Scientist: The binder covers an exposed strand of the target, along with the helices and loops around it. The target is a DUF4192 family protein from Candidatus Phosphoribacter hodrii.

Target sequence: MSFQDLPDDWPEHPITDPAIFIDVVDLMATVADREAGAIYVLVCYPSGHLAQPCVITELDEQAFSNKAALFEPFTRLTDTLDGCALVVIVARPGRRQTVDSDREWHEAAARVCRDAGMPLLAVAVATPQAIWRMDESRGQESAIA

Starting minibinder, 85 residues: MKKRERNIEPLLEPKLPNYKITLLEIDYEGFSEEEYEKAFKFVKAFFKVFKPLFPNPEDVAKGEKKVLKVLDKLEKRYEERKKKQ

Predicted starting complex, target first:
């Protein structure tokens, strides 16, 4: 799958549609940003249609120590709009394996969005090798059943 | 080999104390007239929220103008396609 497979009319559909989600992440998160490290905040209408993509780069130690502060300004959009929602992409180097920093970004975004009453529609990780969505259920560990 | 080119250009790249934020242009082809109107409203609301965070409010105002001009151009292209049909 790649952004080359996106239908030309993809903006008419919510980006959370499983048929296009990974390809949209591939379109947005450049390989260069995955290699350098970046956080994408895709501001969407509540329907999941894309409204304004943003990318955050050149994060310093303070940004990494307080990840929630990065998302807080976006929640203020609910005060001036009929509602909005976020999709977050963690663009980083590495392999297809969720790491603790991914979980920290996910938790920070989820907490800030929940406190503000703003939906967090999805969190994805994009590495040079793979793209995956983090909201797969891990509520209970899959024990040897 | 694929035909689609990556056409996401930066619209505005203000830098904040701990990071740099870049607003990306997106091609809204295929949006209905109502969707273009919502995008226009959204852009105004977005910059209202983010303007105080930037160290140079004048640069933000210029950036907002550029984004609104892009949306106006896209809406006009949409109307031209409708006439072609």
């Amino acid at each position: 799958m790649s952004f080359q497979d996106l239908p030309d009319d993809w903006p008419e559909h919510p980006i959370t549609d499983p048929a296009i989600f990974i390809d949209v992440v591939d379109l947005m998160a450049t390989v260069a940003d995955r290699e350098a490290g970046a956080i994408y905040v895709l501001v969407c209408y509540p329907s999941g249609h894309l409204a304004q993509p943003c990318v955050i780069t050149e994060l310093d130690e303070q940004a990494f120590s307080n990840k929630a502060a990065l998302f807080e300004p976006f929640t203020r959009l609910t005060d001036t709009l009929d509602g909005c929602a976020l999709v977050v992409i963690v663009a980083r180097p590495g392999r297809r394996q969720t790491v603790d920093s991914d979980r920290e970004w996910h938790e920070a975004a989820a907490r800030v969005c929940r406190d503000a009453g703003m939906p967090l529609l999805a969190v994805a990780v994009a590495t040079p090798q793979a793209i995956w969505r983090m909201d797969e259920s891990r509520g209970q560990e899959s024990a040897i059943a | 080999m694929k035909k689609r080119e990556r056409n996401i250009e930066p619209l505005l790249e203000p830098k904040l104390p701990n990071y740099k934020i870049t607003l990306l242009e997106i091609d809204y082809e295929g949006f209905s007239e109502e969707e273009y109107e919502k995008a226009f409203k959204f852009v105004k609301a977005f910059f209202k929220v983010f303007k105080p965070l930037f160290p140079n409010p004048e640069d933000v105002a210029k950036g907002e103008k550029k984004v609104l001009k892009v949306l106006d151009k896209l809406e006009k292209r949409y109307e031209e396609r409708k006439k072609k049909q």

How do they fit together?

Colleague: All structures and binding effects here are computed, not measured. The binder's second strand pairs with the target's strand at Pro53, Val55 and Thr57. Its first helix lies against target Pro73, Phe74 and Leu77, and its N-terminal loop reaches target Phe3 and Asp8.

Scientist: Binder Ile26, on the pairing strand, rests against target Leu50 and Pro53. How does I26V affect recognition of the target?

Colleague: Predicted recognition looks essentially the same, so the starting design stays. Valine keeps Pro53 and loses Leu50, suggesting that isoleucine's extra carbon adds little.

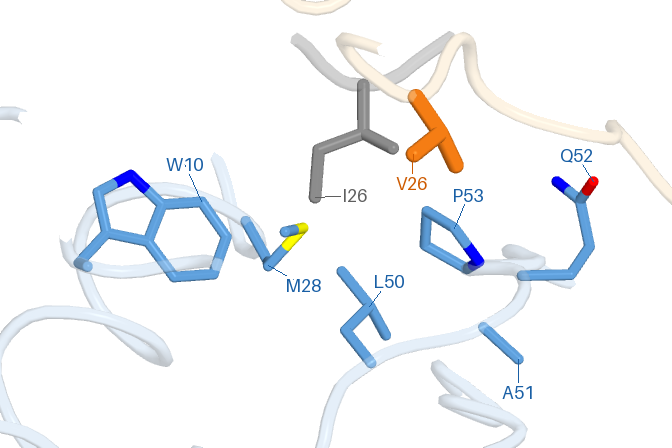
I26V, with the old side chain in gray, the new one in orange, and target residues including Leu50 and Pro53 in blue. Here and below, any dashes link polar atoms that lie close in one sampled model; the text goes by what most predictions agree on, which may be fewer bonds.

Scientist: What happens to binding with L23P and D27M? Binder Leu23, on that strand, contacts target Gln52 and Cys54, while loop residue Asp27 grazes target Pro11.

Colleague: Binding is predicted to deteriorate, and both are dropped. Pro23 only brushes Gln52, and Met27 finds no lasting partner. Proline may distort the paired strand, though this mutant doesn't separate the two mutations.

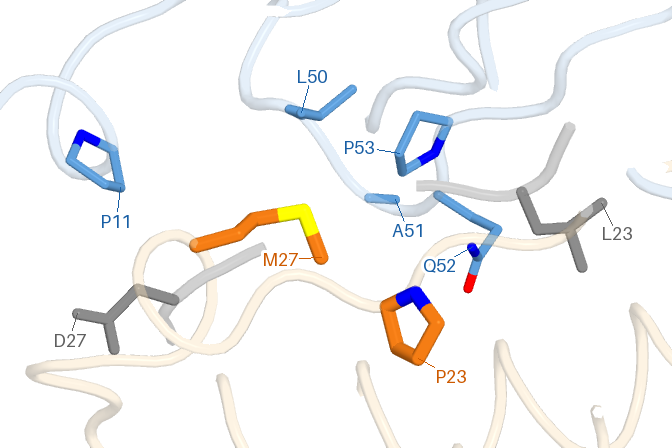
L23P and D27M near target Pro11 and Gln52, with the old binder laid onto the new pose.

Scientist: The binder's strand residue Ile21 skims target Val55, Ile56 and Phe74, and its helix residue Phe46 meets Gln52, Cys54 and Leu77. What are I21T and F46L likely to do to binding?

Colleague: Likely nothing, by the prediction, so neither is kept. Thr21 still skims Val55 and Ile56, while Leu46 retains the ring's partners and adds Phe74. An aliphatic side chain seems adequate there, at least in this combination.

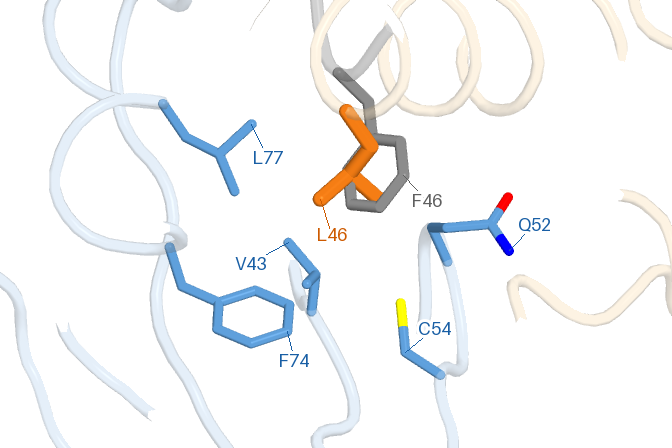
F46L among target Gln52, Cys54, Phe74 and Leu77.

Scientist: Could you help me understand V49A? Val49, in the binder's first helix, presses against target Arg76 and Leu77.

Colleague: Predicted recognition improves greatly, making this the best design so far. Ala49 keeps Leu77, and its backbone hydrogen-bonds to Arg76. Elsewhere, binder Tyr28 gains target Pro11 and binder Leu53 leaves target Pro73. The smaller side chain may let the two helices settle together more comfortably.

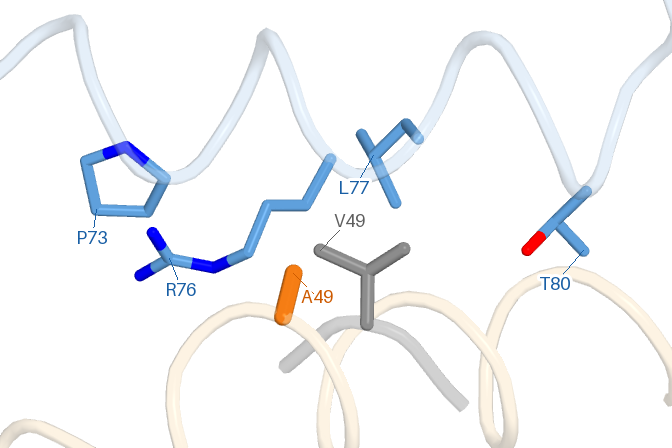
V49A beside target Pro73, Arg76, Leu77 and Thr80.

Scientist: With Ala49 carried forward, binder Leu23 touches just Gln52 on the target. What happens to binding with L23V?

Colleague: Modelled binding stays level, and leucine remains. Valine also touches Gln52, and its branched shape suits a strand, which may make it an adequate substitute.

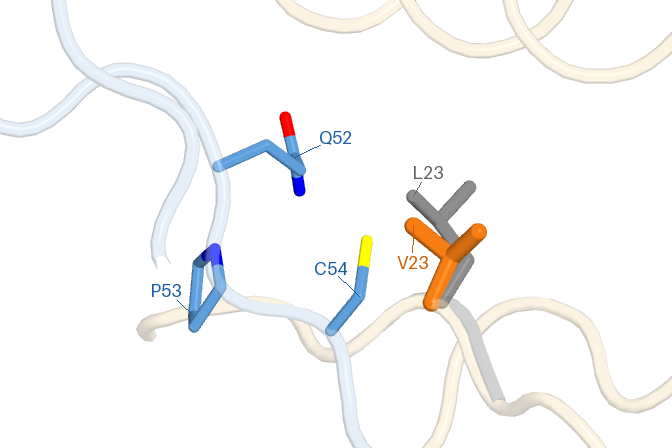
L23V beside target Gln52, Pro53 and Cys54.

Scientist: What are K2S and T22D likely to do? The binder's loop residue Lys2 has no stable contact, while Thr22 meets target Val55 through both backbone hydrogen bonding and packing.

Colleague: They are expected to diminish binding sharply, so both are discarded. Ser2 stays free, and Asp22 keeps the backbone pairing but loses the packing. Binder Arg4 also loses contacts with target Phe3 and Gln4. Aspartate is a poor strand former and puts charge beside a nonpolar valine, a plausible cause, though K2S could contribute.

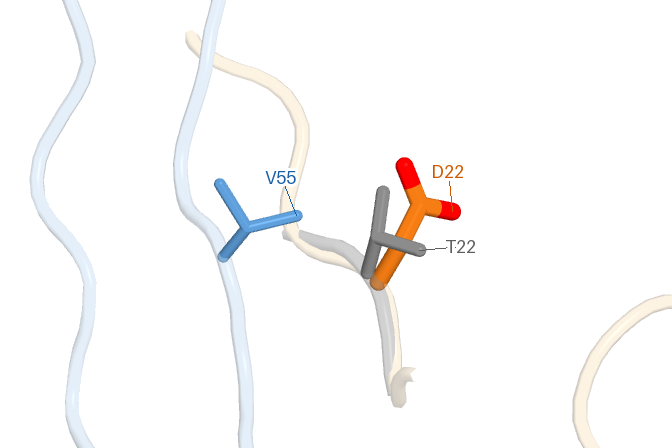
T22D next to target Val55.

Scientist: Binder Tyr28, in a loop, lies on target Pro11. How does Y28F affect recognition?

Colleague: It looks essentially unchanged in the prediction, so tyrosine stays. Phenylalanine lies on Pro11 too, suggesting that the hydroxyl is dispensable.

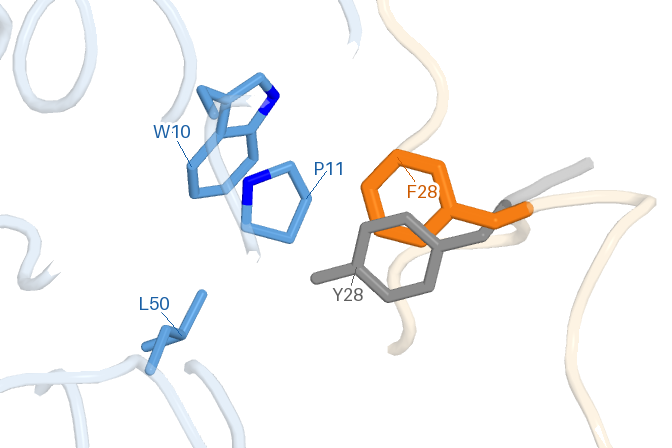
Y28F near target Trp10, Pro11 and Leu50.

Scientist: Binder Arg4 forms a salt bridge with target Asp8 and hydrogen-bonds to the backbone of Phe3, Leu6 and Pro7. Binder Ala49 meets target Arg76 and Leu77. What happens with R4Y and A49I?

Colleague: Predicted binding deteriorates badly, and neither is kept. Tyr4 has no lasting contact, while Ile49 packs against target Pro73, Arg76 and Leu77. Losing arginine's polar network could hurt, as could restoring bulk where alanine outperformed valine.

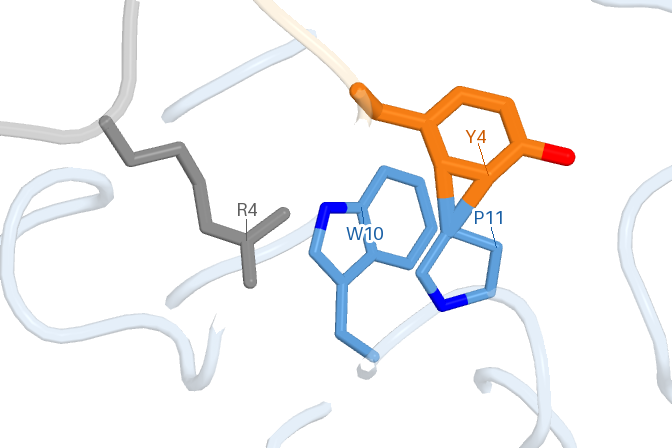
R4Y with target Trp10 and Pro11, the old binder overlaid on the new pose.

Scientist: Lys41, in the binder's first helix, touches target Thr80 and Leu81 and hydrogen-bonds to the Thr80 backbone. What's K41N likely to do?

Colleague: Likely nothing to computed binding, so lysine stays. Asn41 gives up those contacts, which suggests they contribute little.

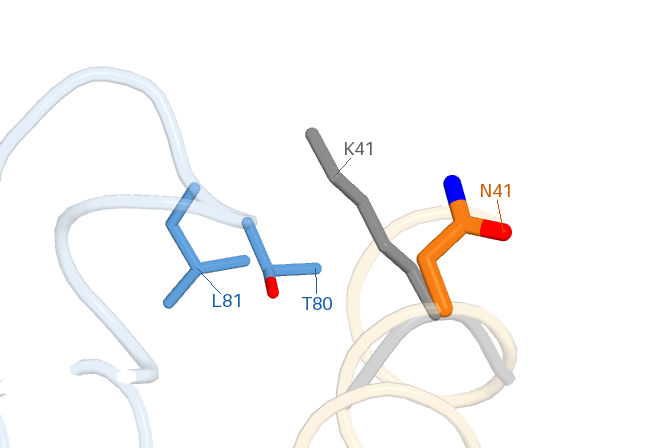
K41N near target Thr80 and Leu81.

Scientist: I wonder how R6E with L23F affects recognition. The binder's loop residue Arg6 touches target Phe3, Leu27 and Thr30 and hydrogen-bonds to the Leu27 and Met28 backbone. Binder Leu23 touches target Gln52.

Colleague: Predicted recognition suffers greatly, and the pair is dropped. Glu6 disengages, Phe23 contacts target Cys54 instead, and binder Arg4 loses contacts with target Phe3 and Gln4. Glutamate cannot donate hydrogen bonds to backbone carbonyls as arginine does, which may loosen the loop, but the bulkier Phe23 could share the blame.

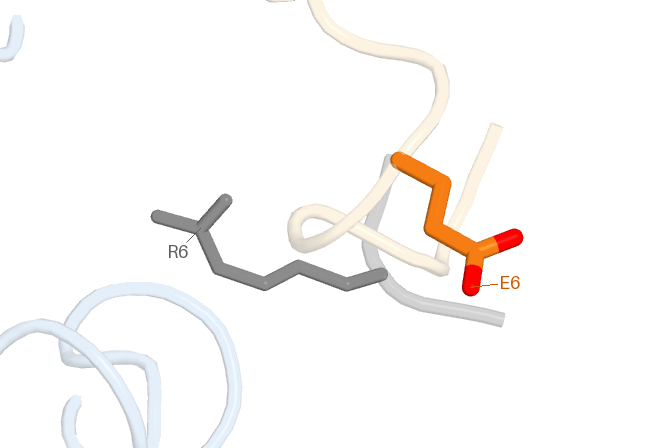
R6E, with the old binder laid onto the new pose and no target residue close enough to draw.

Scientist: Binder Ile26 now sits against target Trp10 and Pro53. What happens to binding with I26K?

Colleague: It is predicted to deteriorate, so isoleucine stays. Lysine leaves both partners, touching target Ala51 and hydrogen-bonding to the Leu50 backbone. That bond apparently fails to repay the lost nonpolar packing.

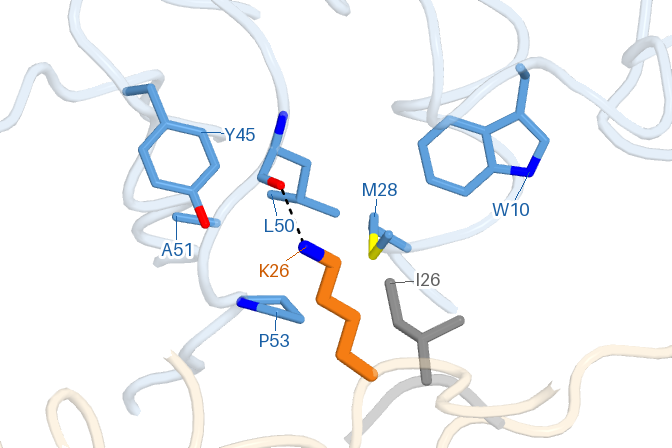
I26K among target Trp10, Leu50, Ala51 and Pro53.

Scientist: What are R4W and F50L likely to do? Binder Arg4 has its network around target Phe3 and Asp8, and the binder's helix residue Phe50 covers target Pro73 and Phe74.

Colleague: Likely diminish binding, according to the prediction, so neither goes forward. Trp4 lies against target Phe3, Asp8 and Trp10 without the salt bridge or hydrogen bonds, and Leu50 keeps only Pro73. Either the missing polar bonds or the lost aromatic contact could be responsible.

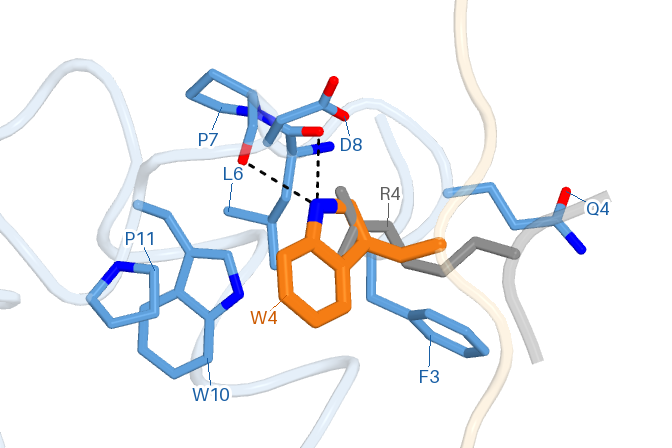
R4W beside target Phe3, Asp8 and Trp10.

Scientist: Binder Ile21 now contacts target Ile56, and Lys38, in the binder's first helix, grazes target Tyr45. How do I21T and K38R affect recognition?

Colleague: Predicted recognition improves, and both join Ala49 in the best design so far. Thr21 only brushes target Val55, Ile56 and Phe74, while Arg38 rests on target Ala51 and hydrogen-bonds to its backbone. Arginine's reach is a tempting explanation, since I21T brought no gain alongside F46L, but neither mutation appears alone.

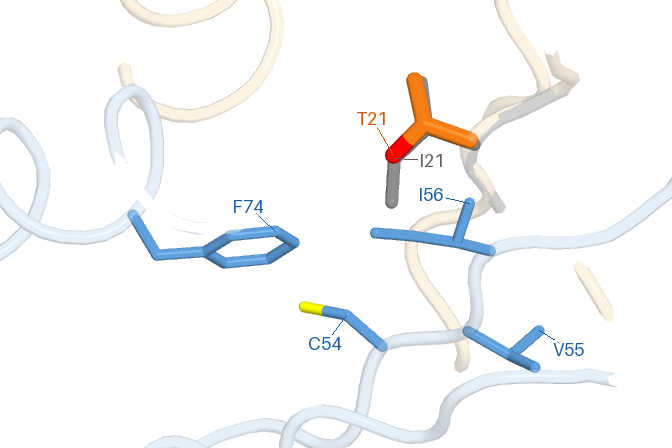
I21T near target Val55, Ile56 and Phe74.

Scientist: What happens when that design carries T22S and I26V? Binder Thr22 pairs with and leans on target Val55, and binder Ile26 meets target Trp10 and Pro53.

Colleague: Modelled binding deteriorates steeply, so both are discarded. Ser22 retains only the backbone pairing, and Val26 touches target Met28 and Pro53. I26V was tolerated in the starting design, so I suspect the loss of threonine's methyl group against Val55, although the background differs.

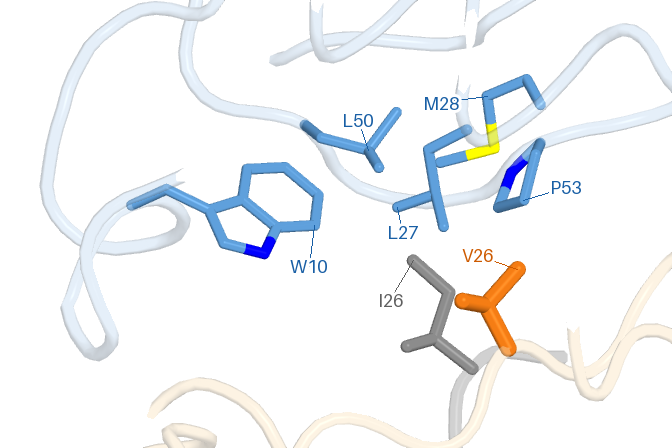
I26V among target Trp10, Met28 and Pro53.

Scientist: The binder's loop residue Phe31 has no persistent target contact at this stage. What's F31K likely to do?

Colleague: No change in binding is expected, and phenylalanine stays. Lysine finds no partner either. Binder Tyr28 slips off target Pro11, hinting that this contact matters little.

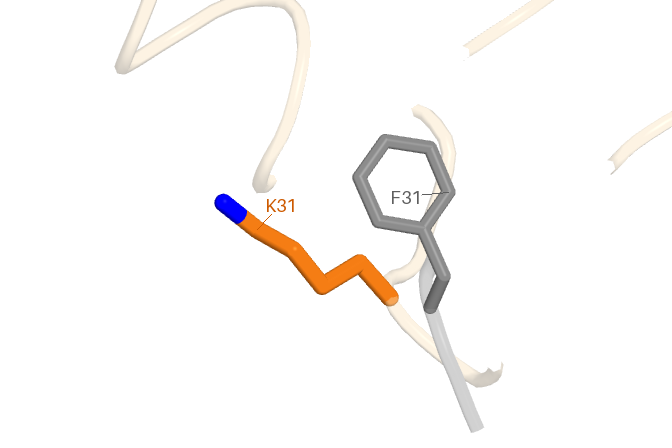
F31K, with no target residue near enough to draw.

Scientist: And how does K3Y affect recognition? Lys3, in the binder's N-terminal loop, just brushes target Gln4.

Colleague: Computed recognition looks much the same, so lysine remains. Tyrosine settles against Gln4, but perhaps that polar neighbour offers a ring little reward.

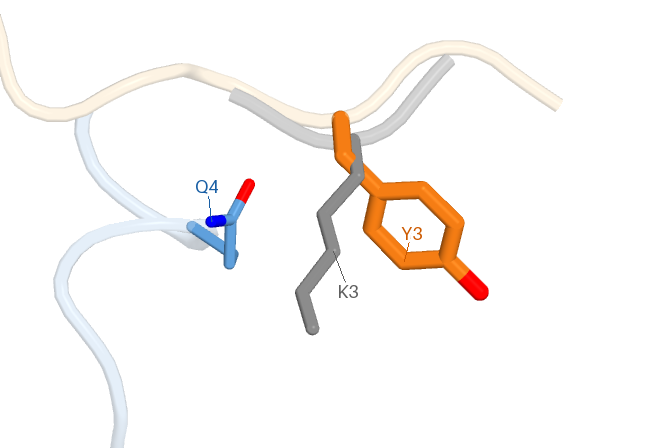
K3Y beside target Gln4.

Scientist: What happens with I26V and R77E? Binder Ile26 still touches target Trp10 and Pro53, while Arg77, in the binder's second helix, has no stable target contact.

Colleague: Predicted binding stays level, and neither is adopted. Val26 keeps Pro53, and Glu77 remains off the interface. Valine again seems tolerated, strengthening the suspicion about T22S.

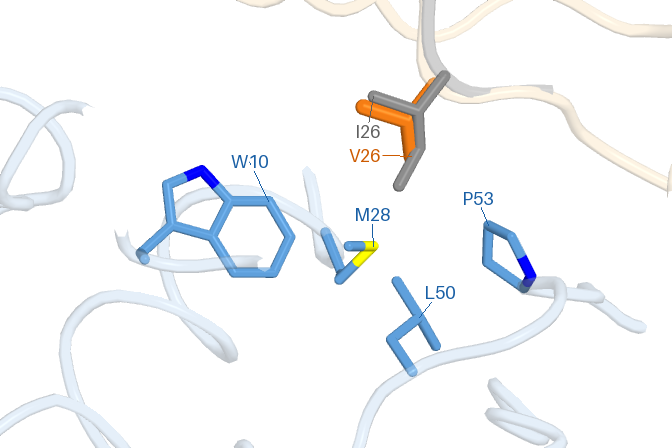
I26V with target Trp10, Met28, Leu50 and Pro53.

Scientist: In the binder's loops, Asn18 touches target Asp60 and hydrogen-bonds to it through backbone and side chain, while Tyr28 lies on target Pro11. What are N18Y and Y28L likely to do?

Colleague: They are predicted to diminish binding, so both are dropped. Tyr18 keeps only the backbone bond to Asp60 and leans on target Gln62. Leu28 scarcely reaches Pro11, and binder Thr22 loses its packing on target Val55. Any of these losses might contribute.

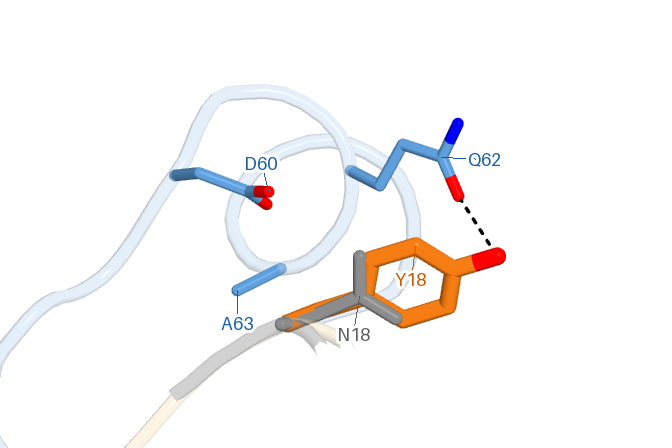
N18Y near target Asp60, Gln62 and Ala63.

Scientist: Which design comes out best overall?

Colleague: The one carrying I21T, K38R and V49A. It is predicted to bind far better than the start, with a confidently modelled interface.

Final sequence: MKKRERNIEPLLEPKLPNYKTTLLEIDYEGFSEEEYERAFKFVKAFFKAFKPLFPNPEDVAKGEKKVLKVLDKLEKRYEERKKKQ

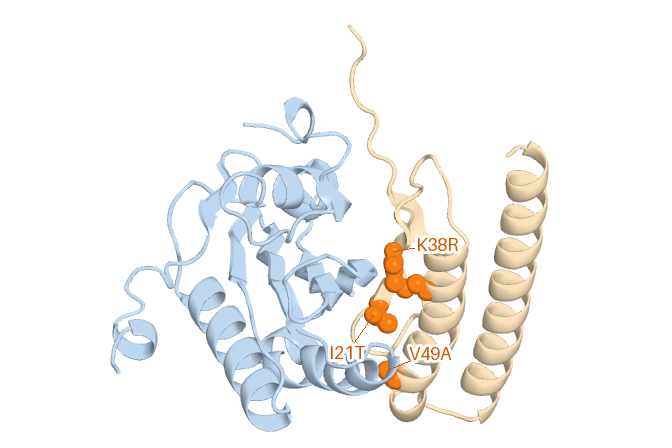
The whole final complex, with the target in pale blue, the binder in pale orange, and side chains that differ from the start as orange spheres.

Scientist: So what does this target want from a binder?

Colleague: The predictions favor a strand that pairs through binder Lys20, Thr22 and Leu24 with target Thr57, Val55 and Pro53. Threonine seems to suit binder position 22, where it also packs against Val55. Positions 23 and 26 take modest nonpolar side chains, with valine tolerated at either.

On the binder's first helix, they favor a small residue at 49, where alanine gives the clearest single gain. Nonpolar side chains at 42, 46 and 50 cover the target's patch around Cys54, Phe74 and Leu77. Binder Arg38, reaching the target's Ala51 backbone, is favored together with Thr21.

In the binder's loops, they favor arginines at 4 and 6, bonding to the target's backbone and, for Arg4, to Asp8, and asparagine at 18 beside target Asp60. They argue against lysine at binder position 26. Replacing those loop residues, putting aspartate or serine at 22, proline or phenylalanine at 23, or isoleucine at 49 also looks unfavorable, though those warnings rest on paired mutations.